Fitting a nanobody to a thymidylate kinase-like domain

The site on this thymidylate kinase-like domain-containing protein, from the Patescibacteria group, is mostly helical, with aromatic and aliphatic side chains lying among charged and polar ones. A nanobody has to cover the greasy patches while paying for any polar group it takes out of water. All structures here are computed, as is every judgment that a change raises, lowers or preserves binding.

Target: MVKLSNKVIVLEGLPASGKTILADYLRDNYGFLKINESLGKLGFNNTTNQKIIFQETLKKYDRAKKCKEFAIIDRGYPSMLAWDYCAEELGYAKDLNEKTIWVRQALNQNKLFEPYLYIYLLIKPQQSLKRRPRKETKIDVWSGKIGMQYCFSYYEDFFQNFSDKNFLSVKSDIPVKKIAKIIMNKIGIDFN

Starting nanobody: QVQLQESGGGLVQPGGSLRLSCAASGDISNINIVGWYRQAPGHQRELVAVKMSRLIIDYTESVKGRFTISRDNARKMVYLQMNSLKPEDTAVYYCNAGRAKSLLVREEDFEYWGQGTQVTVSS

Folding the sequences together gives this model.
Amino acid sequence: MVKLSNKVIVLEGLPASGKTILADYLRDNYGFLKINESLGKLGFNNTTNQKIIFQETLKKYDRAKKCKEFAIIDRGYPSMLAWDYCAEELGYAKDLNEKTIWVRQALNQNKLFEPYLYIYLLIKPQQSLKRRPRKETKIDVWSGKIGMQYCFSYYEDFFQNFSDKNFLSVKSDIPVKKIAKIIMNKIGIDFN
Amino acid sequence: QVQLQESGGGLVQPGGSLRLSCAASGDISNINIVGWYRQAPGHQRELVAVKMSRLIIDYTESVKGRFTISRDNARKMVYLQMNSLKPEDTAVYYCNAGRAKSLLVREEDFEYWGQGTQVTVSS
Repeated sequence: MVKLSNKVIVLEGLPASGKTILADYLRDNYGFLKINESLGKLGFNNTTNQKIIFQETLKKYDRAKKCKEFAIIDRGYPSMLAWDYCAEELGYAKDLNEKTIWVRQALNQNKLFEPYLYIYLLIKPQQSLKRRPRKETKIDVWSGKIGMQYCFSYYEDFFQNFSDKNFLSVKSDIPVKKIAKIIMNKIGIDFN
Repeated sequence: QVQLQESGGGLVQPGGSLRLSCAASGDISNINIVGWYRQAPGHQRELVAVKMSRLIIDYTESVKGRFTISRDNARKMVYLQMNSLKPEDTAVYYCNAGRAKSLLVREEDFEYWGQGTQVTVSS
């Protein structure tokens, strides 16, 4: 049994994977509370960015926890750790271990939790960059091919730890309506 | 239904190295965490290392930089490489396996334990 039995779904994936479209569809057609992404463009110095990113992540989870309906978090704590892994591999920071400790502490304090379901919208780094070209910068580790590959690698590594009970991986080219039907069928089985 | 068997313990001088091995048998389909605990005489068991994945690994502070946990899934093996050994590393070392549903791993998440292997670091 998932200890964090709740009505929260977390969307994860590289940029341009269709997370926002799916979140909008679930909100508009099934009444889910959409909690928007806040983290994708922060590129300040590591200490300031760590505190801001972590506090924003806590606020998203707190808002989702208080929702009586299903809530959707667009990028949870795995996005934060994927970003830090990538920054560390590129030589810009060495904060992954410390942020992982902060996440573990917050999980122990119930300030963070594992959602009912992770939805991983799978897109390869090359396709993500083709769909949404960006100017490569050092402060946006998801802006370049190599950084995107590190973030992709972290996601793949993280999600191998989850079973089908807590995790759904879908290709980003599958129509949103079909993905929503899969999600709603699973919710119907698990909660009814 | 999972059995774990440690090997590679022994007597070593301070500053020396040992590599512990742990062979798993049985149905490992529900195993997503592996680790090592140790227990010195008169002390409580303590975590040494936990591995959830290639990138998600944790060590107790006293062994960071000296010990490395690794896993060979094809051979169902877990290893603990111990370098720069100190007398305070003397303990029985237990290989562990289990299932966690979160980045937070607790002792009770390790359902399976080996019988232990003695490591003695004597000056």

Numbering runs sequentially along each chain, not by an antibody scheme. Substitutions are always in the binder, and each trial is compared with the parent, the best design so far.

Trial 1. Ser53 to Asn with Ser102 to Ala seems to diminish predicted affinity severely. In the parent, Ser53 in CDR2 hydrogen-bonds to target Asp157, and Ser102 in CDR3 rests against target Glu114. The variant cannot be placed reliably, so we cannot tell which lost hydroxyl matters.

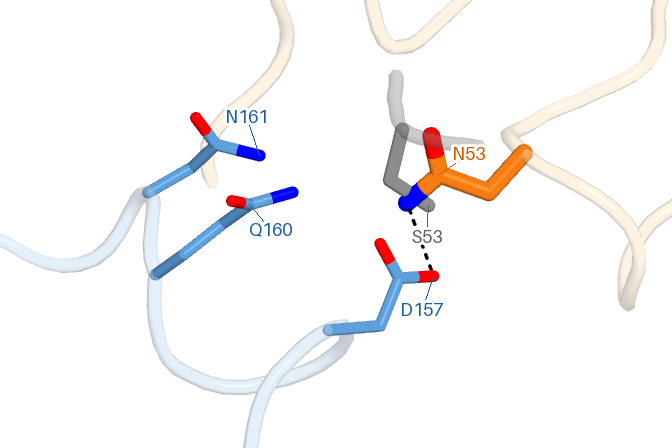
Ser53 to Asn near target Asp157, Gln160 and Asn161, with the old side chain gray, the new one orange and target residues blue. Each close-up shows one of several predicted models, with close polar atoms joined by dashes; only those that persist from model to model count as bonds in the text.

Trial 2. With Ser53 to Gly, Arg54 to Tyr and Leu55 to Phe in place, the binder is predicted to underperform the parent. Gly53 cannot make the serine's hydrogen bond to target Asp157, and Tyr54 lacks the arginine's bond to target Ser153. Phe55 keeps the leucine's contacts with target Tyr85, Tyr154 and Asp157, but the pose shifts. The added rings apparently do not repay the lost polar contacts.

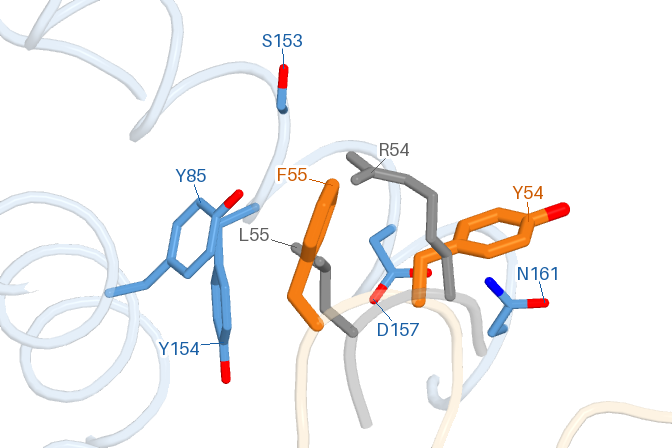
Leu55 to Phe and Arg54 to Tyr, with target Tyr85, Ser153, Tyr154 and Asp157.

Trial 3. Due to Asp58 to Ile, the modelled interaction is greatly reinforced. This CDR2 aspartate forms a salt bridge with target Arg104, whereas isoleucine lies against target Thr100 and Ile101. The binder shifts, losing contacts with target Asn161 and gaining a hydrogen bond from its Tyr59 backbone to target Asn97. Covering nonpolar helix surface is probably worth more than an ion pair competing with water. This becomes the parent.

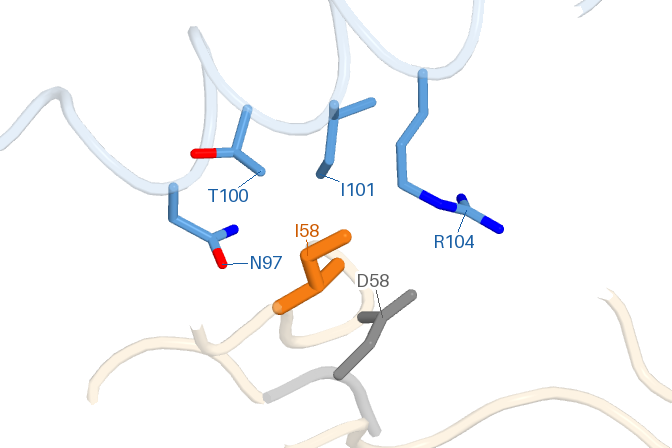
Asp58 to Ile beside target Asn97, Thr100, Ile101 and Arg104.

Trial 4. Ser53 to Leu with Ile58 to Pro: a probable large impairment in the model. Leu53 gives up the hydrogen bond to target Asp157 and finds no lasting partner. In a shifted pose, Pro58 meets target Leu96 instead of Thr100 and Ile101. Proline also lacks a backbone NH and may distort CDR2, but either substitution could be responsible.

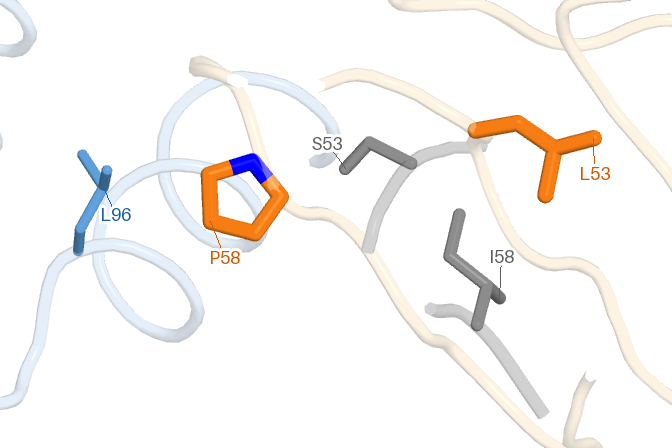
Ile58 to Pro and Ser53 to Leu, with target Leu96 and the old binder laid onto the new pose.

Trial 5. Owing to Val105 to Tyr and Glu111 to Phe, the complex is predicted to strengthen. Tyr105 in CDR3 keeps the valine's backbone hydrogen bond to target Arg104 and adds packing and a side-chain hydrogen bond, as suits a phenol beside a guanidinium. Neither residue at 111 holds a contact, though an indirect effect is possible. Both substitutions are carried forward.

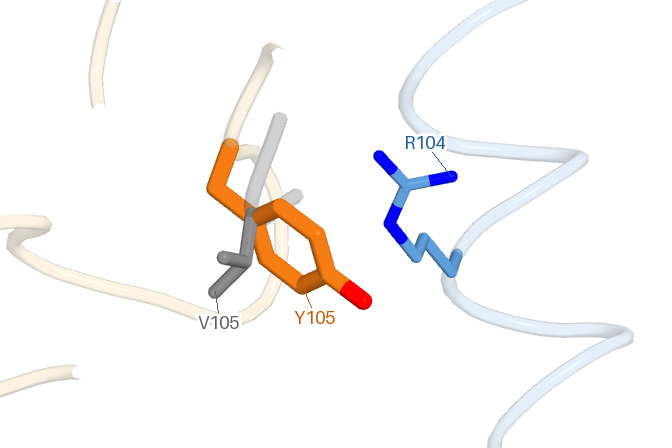
Val105 to Tyr beside target Arg104.

Trial 6. Given Tyr105 to Val, Arg106 to Leu and Phe110 to Tyr, the model would expect improved binding. The restored valine leaves target Arg104 for Asn108, and the binder's framework Tyr37 now hydrogen-bonds to that arginine. Leu106 and Tyr110 make no persistent contact. Removing Arg106, which grazed target Arg104, may ease charge repulsion, although nothing isolates that effect. This is the new parent, so Tyr105 is evidently dispensable.

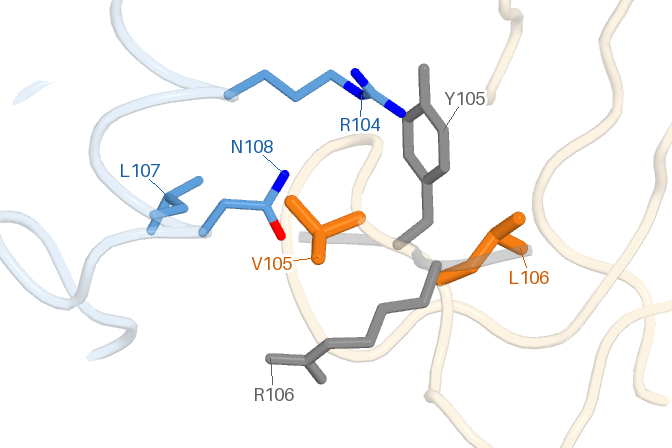
Tyr105 to Val and Arg106 to Leu, with target Arg104, Leu107 and Asn108.

Trial 7. Leu55 to Phe with Leu103 to Asn seems to cut predicted affinity sharply. Phe55 again preserves the leucine's contacts. Leu103 in CDR3 sits against target Tyr77 and Phe158, its backbone bonded to target Glu114; asparagine loses Tyr77 and Glu114 while bonding to the Phe158 backbone and touching Phe162. I suspect the amide is too polar for these rings, though Phe55 may contribute.

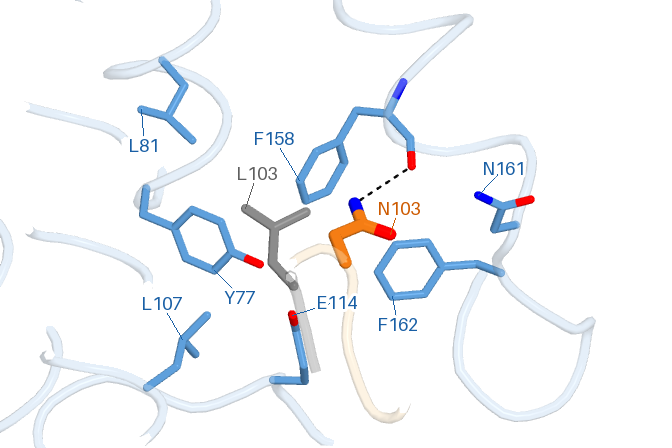
Leu103 to Asn among target Tyr77, Glu114, Phe158 and Phe162.

Trial 8. With Met52 to Leu and Leu103 to Trp in place, the binder falls far below the parent in predicted binding. Leu52 loses the methionine's packing on target Asn161. Trp103 hydrogen-bonds to target Tyr77 and also reaches Leu81, Thr100 and Phe162, but the backbone bond to target Glu114 goes. Broader contact need not mean better fit, and the indole may be too bulky.

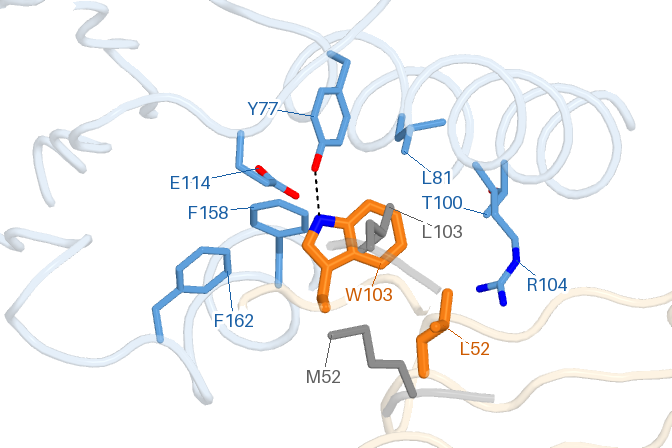
Leu103 to Trp and Met52 to Leu, with target Tyr77, Leu81, Arg104 and Phe158.

Trial 9. Due to Ile56 to Leu, Tyr110 to Phe and Phe111 to Glu, the computed interaction is badly undermined. Leu56 in CDR2 keeps target Tyr154 and adds Phe158 and Phe162, while positions 110 and 111 stay out of steady contact. Elsewhere, binder Tyr37 loses target Arg104 and binder Ile58 loses target Ile101. The contacts at the substituted positions do not explain so large a drop.

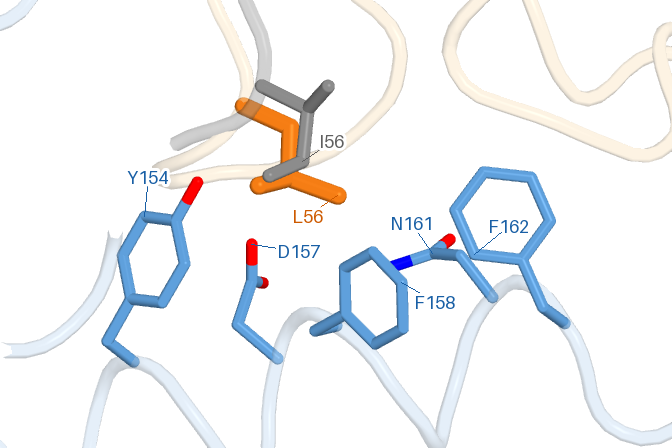
Ile56 to Leu near target Tyr154, Phe158 and Phe162.

Trial 10. Leu55 to Ser, Ile58 to Gln and Ala100 to Val: a probable severe impairment of modelled binding. No dependable pose emerges. Ala100 has no regular partner in the parent, so the likelier cause is making two nonpolar contacts polar, Leu55 against target Tyr85 and Tyr154, and Ile58 against target Thr100 and Ile101.

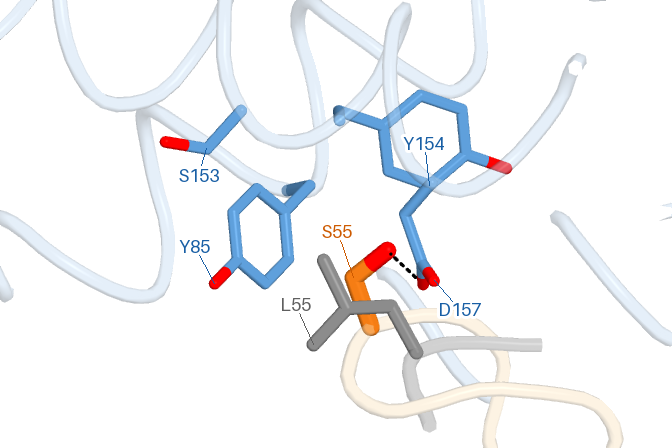
Leu55 to Ser, with target Tyr85, Ser153, Tyr154 and Asp157.

Trial 11. With Ile58 to Leu and Phe111 to Ala, the complex is predicted to hold about as before. Leucine covers target Thr100 and Ile101 as isoleucine does and also touches Arg104, while Ala111 makes no steady contact. Either isomer appears to serve at 58, and the ring at 111 looks unnecessary. The parent is retained.

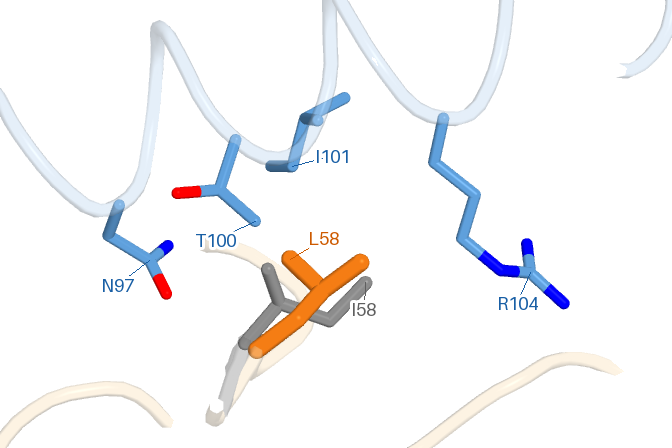
Ile58 to Leu beside target Thr100, Ile101 and Arg104.

Trial 12. Given asparagine in place of Met52, Arg54 and Leu55, the model would expect greatly diminished binding. The variant has no trustworthy placement. Short amides presumably cannot replace the packing of Met52 on target Asn161 or of Leu55 on the target tyrosines, though the three effects cannot be separated.

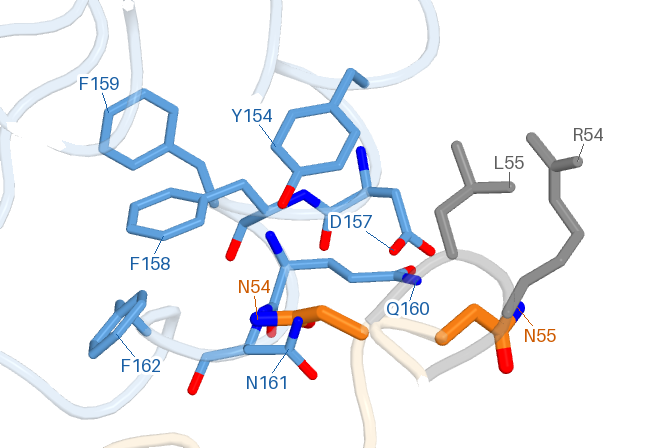
Leu55 to Asn and Arg54 to Asn laid onto the earlier design's pose, near target Tyr154, Asp157 and Asn161.

Trial 13. Leu55 to Met seems to leave predicted affinity essentially intact. Methionine keeps the packing on target Tyr85, Tyr154 and Asp157 and the backbone bond to Asp157, and adds Ser153, although binder Arg54 loses its own backbone bond. A flexible nonpolar chain of similar size appears sufficient. The parent keeps leucine.

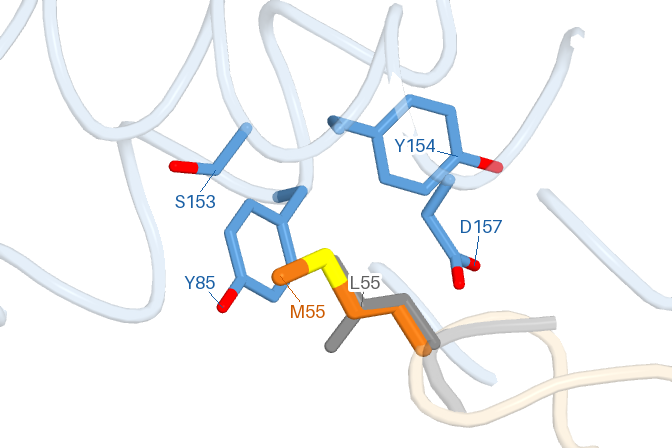
Leu55 to Met against target Tyr85, Ser153, Tyr154 and Asp157.

Trial 14. With Leu103 to Asp in place, the binder is predicted to underperform the parent by a wide margin. It adopts a different pose, in which Asp103 has left target Tyr77, Phe158 and Glu114 and makes only a backbone hydrogen bond to target Asn6. This single substitution suggests that a carboxylate is too costly to bury among aromatics with a glutamate nearby.

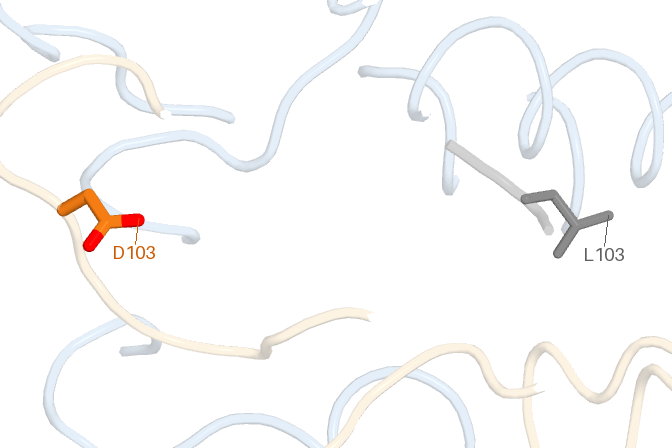
Leu103 to Asp, with the old binder laid onto the new pose and no target residue close enough to draw.

Trial 15. Due to Ser53 to Phe, Ile57 to Leu and Tyr59 to Leu, the modelled interaction is heavily undermined. Phe53 merely leans on target Asn161, where serine hydrogen-bonds to both Asn161 and Asp157. Position 57 still brushes target Asn97, and 59 keeps its backbone bond there. The missing serine hydroxyl is the plausible suspect, in keeping with the other substitutions at 53.

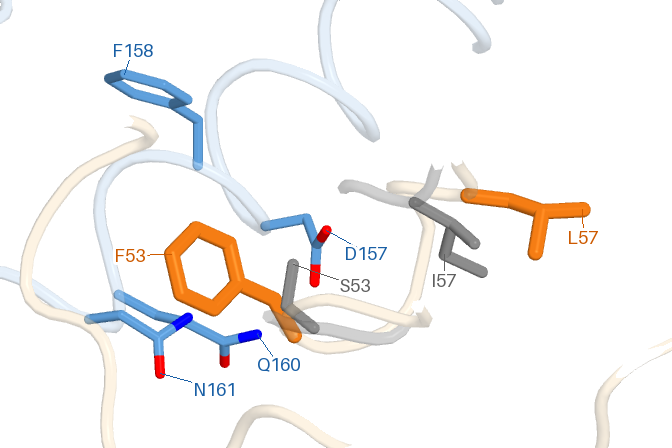
Ser53 to Phe and Ile57 to Leu, with target Asp157, Gln160 and Asn161.

Trial 16. Arg54 to Glu, Ile57 to Leu and Ser102 to Gln: a probable impairment in the prediction. Glu54 keeps the backbone bond to target Asp157 but brings a like charge near it, and Leu57 remains peripheral. Gln102 trades target Leu107 and Glu114 for Phe162, and binder Leu103 loses its bond to Glu114. Repulsion or a displaced CDR3 could account for the result.

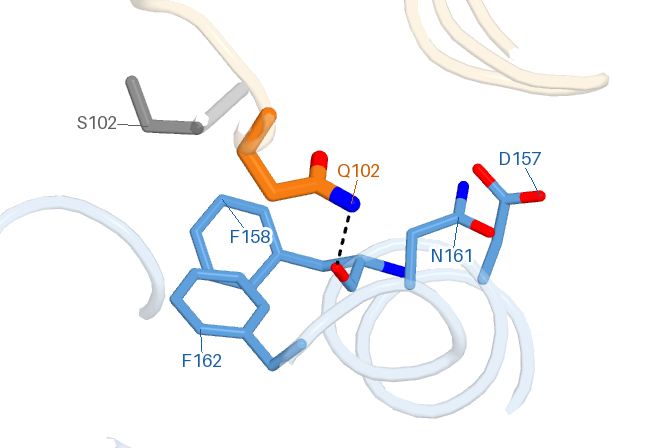
Ser102 to Gln near target Phe158, Asn161 and Phe162, with the old binder laid onto the new pose.

Trial 17. Owing to Leu55 to Lys and Ile58 to Val, the complex is expected to weaken greatly. Both residues keep their predecessors' partners, so the contacts alone do not explain it. Lysine may pay to bury its charge beside target Tyr85 and Tyr154 despite the nearby Asp157, and the smaller valine may cover target Thr100 and Ile101 less well.

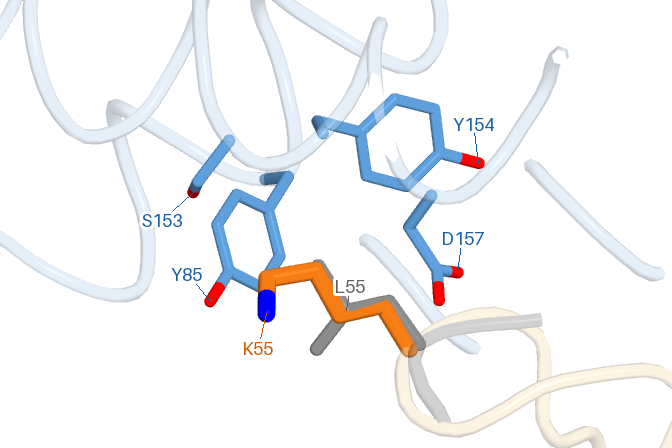
Leu55 to Lys among target Tyr85, Ser153, Tyr154 and Asp157.

The best design overall comes from trial 6 and carries Asp58 to Ile, Arg106 to Leu, Phe110 to Tyr and Glu111 to Phe. It is predicted to bind far better than the start, with a confidently modelled interface.

Final nanobody: QVQLQESGGGLVQPGGSLRLSCAASGDISNINIVGWYRQAPGHQRELVAVKMSRLIIIYTESVKGRFTISRDNARKMVYLQMNSLKPEDTAVYYCNAGRAKSLLVLEEDYFYWGQGTQVTVSS

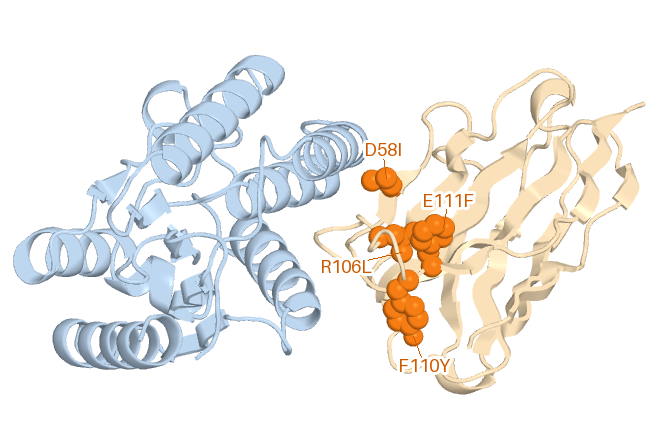
The final complex, with the target pale blue, the binder pale orange and side chains that differ from the start as orange spheres.

For this target, the predictions favor three medium-sized nonpolar anchors on the binder: Leu or Met at 55 against target Tyr85 and Tyr154, Ile or Leu at 58 over target Thr100 and Ile101, and Leu at 103 against target Tyr77 and Phe158. Around them, they favor serine at 53 bonding to target Asp157 and Asn161, and serine at 102 beside target Leu107 and Glu114, though neither was changed alone. The best model also has backbone bonds from binder 54 and 55 to target Asp157, and engages target Arg104 through binder Tyr37 and the binder Leu104 backbone.

The clearest thing to avoid is an acidic side chain at 58 or 103, even where a salt bridge is available. Polar groups or large rings at the anchors, and proline at 58, also accompany predicted losses, though always alongside other substitutions.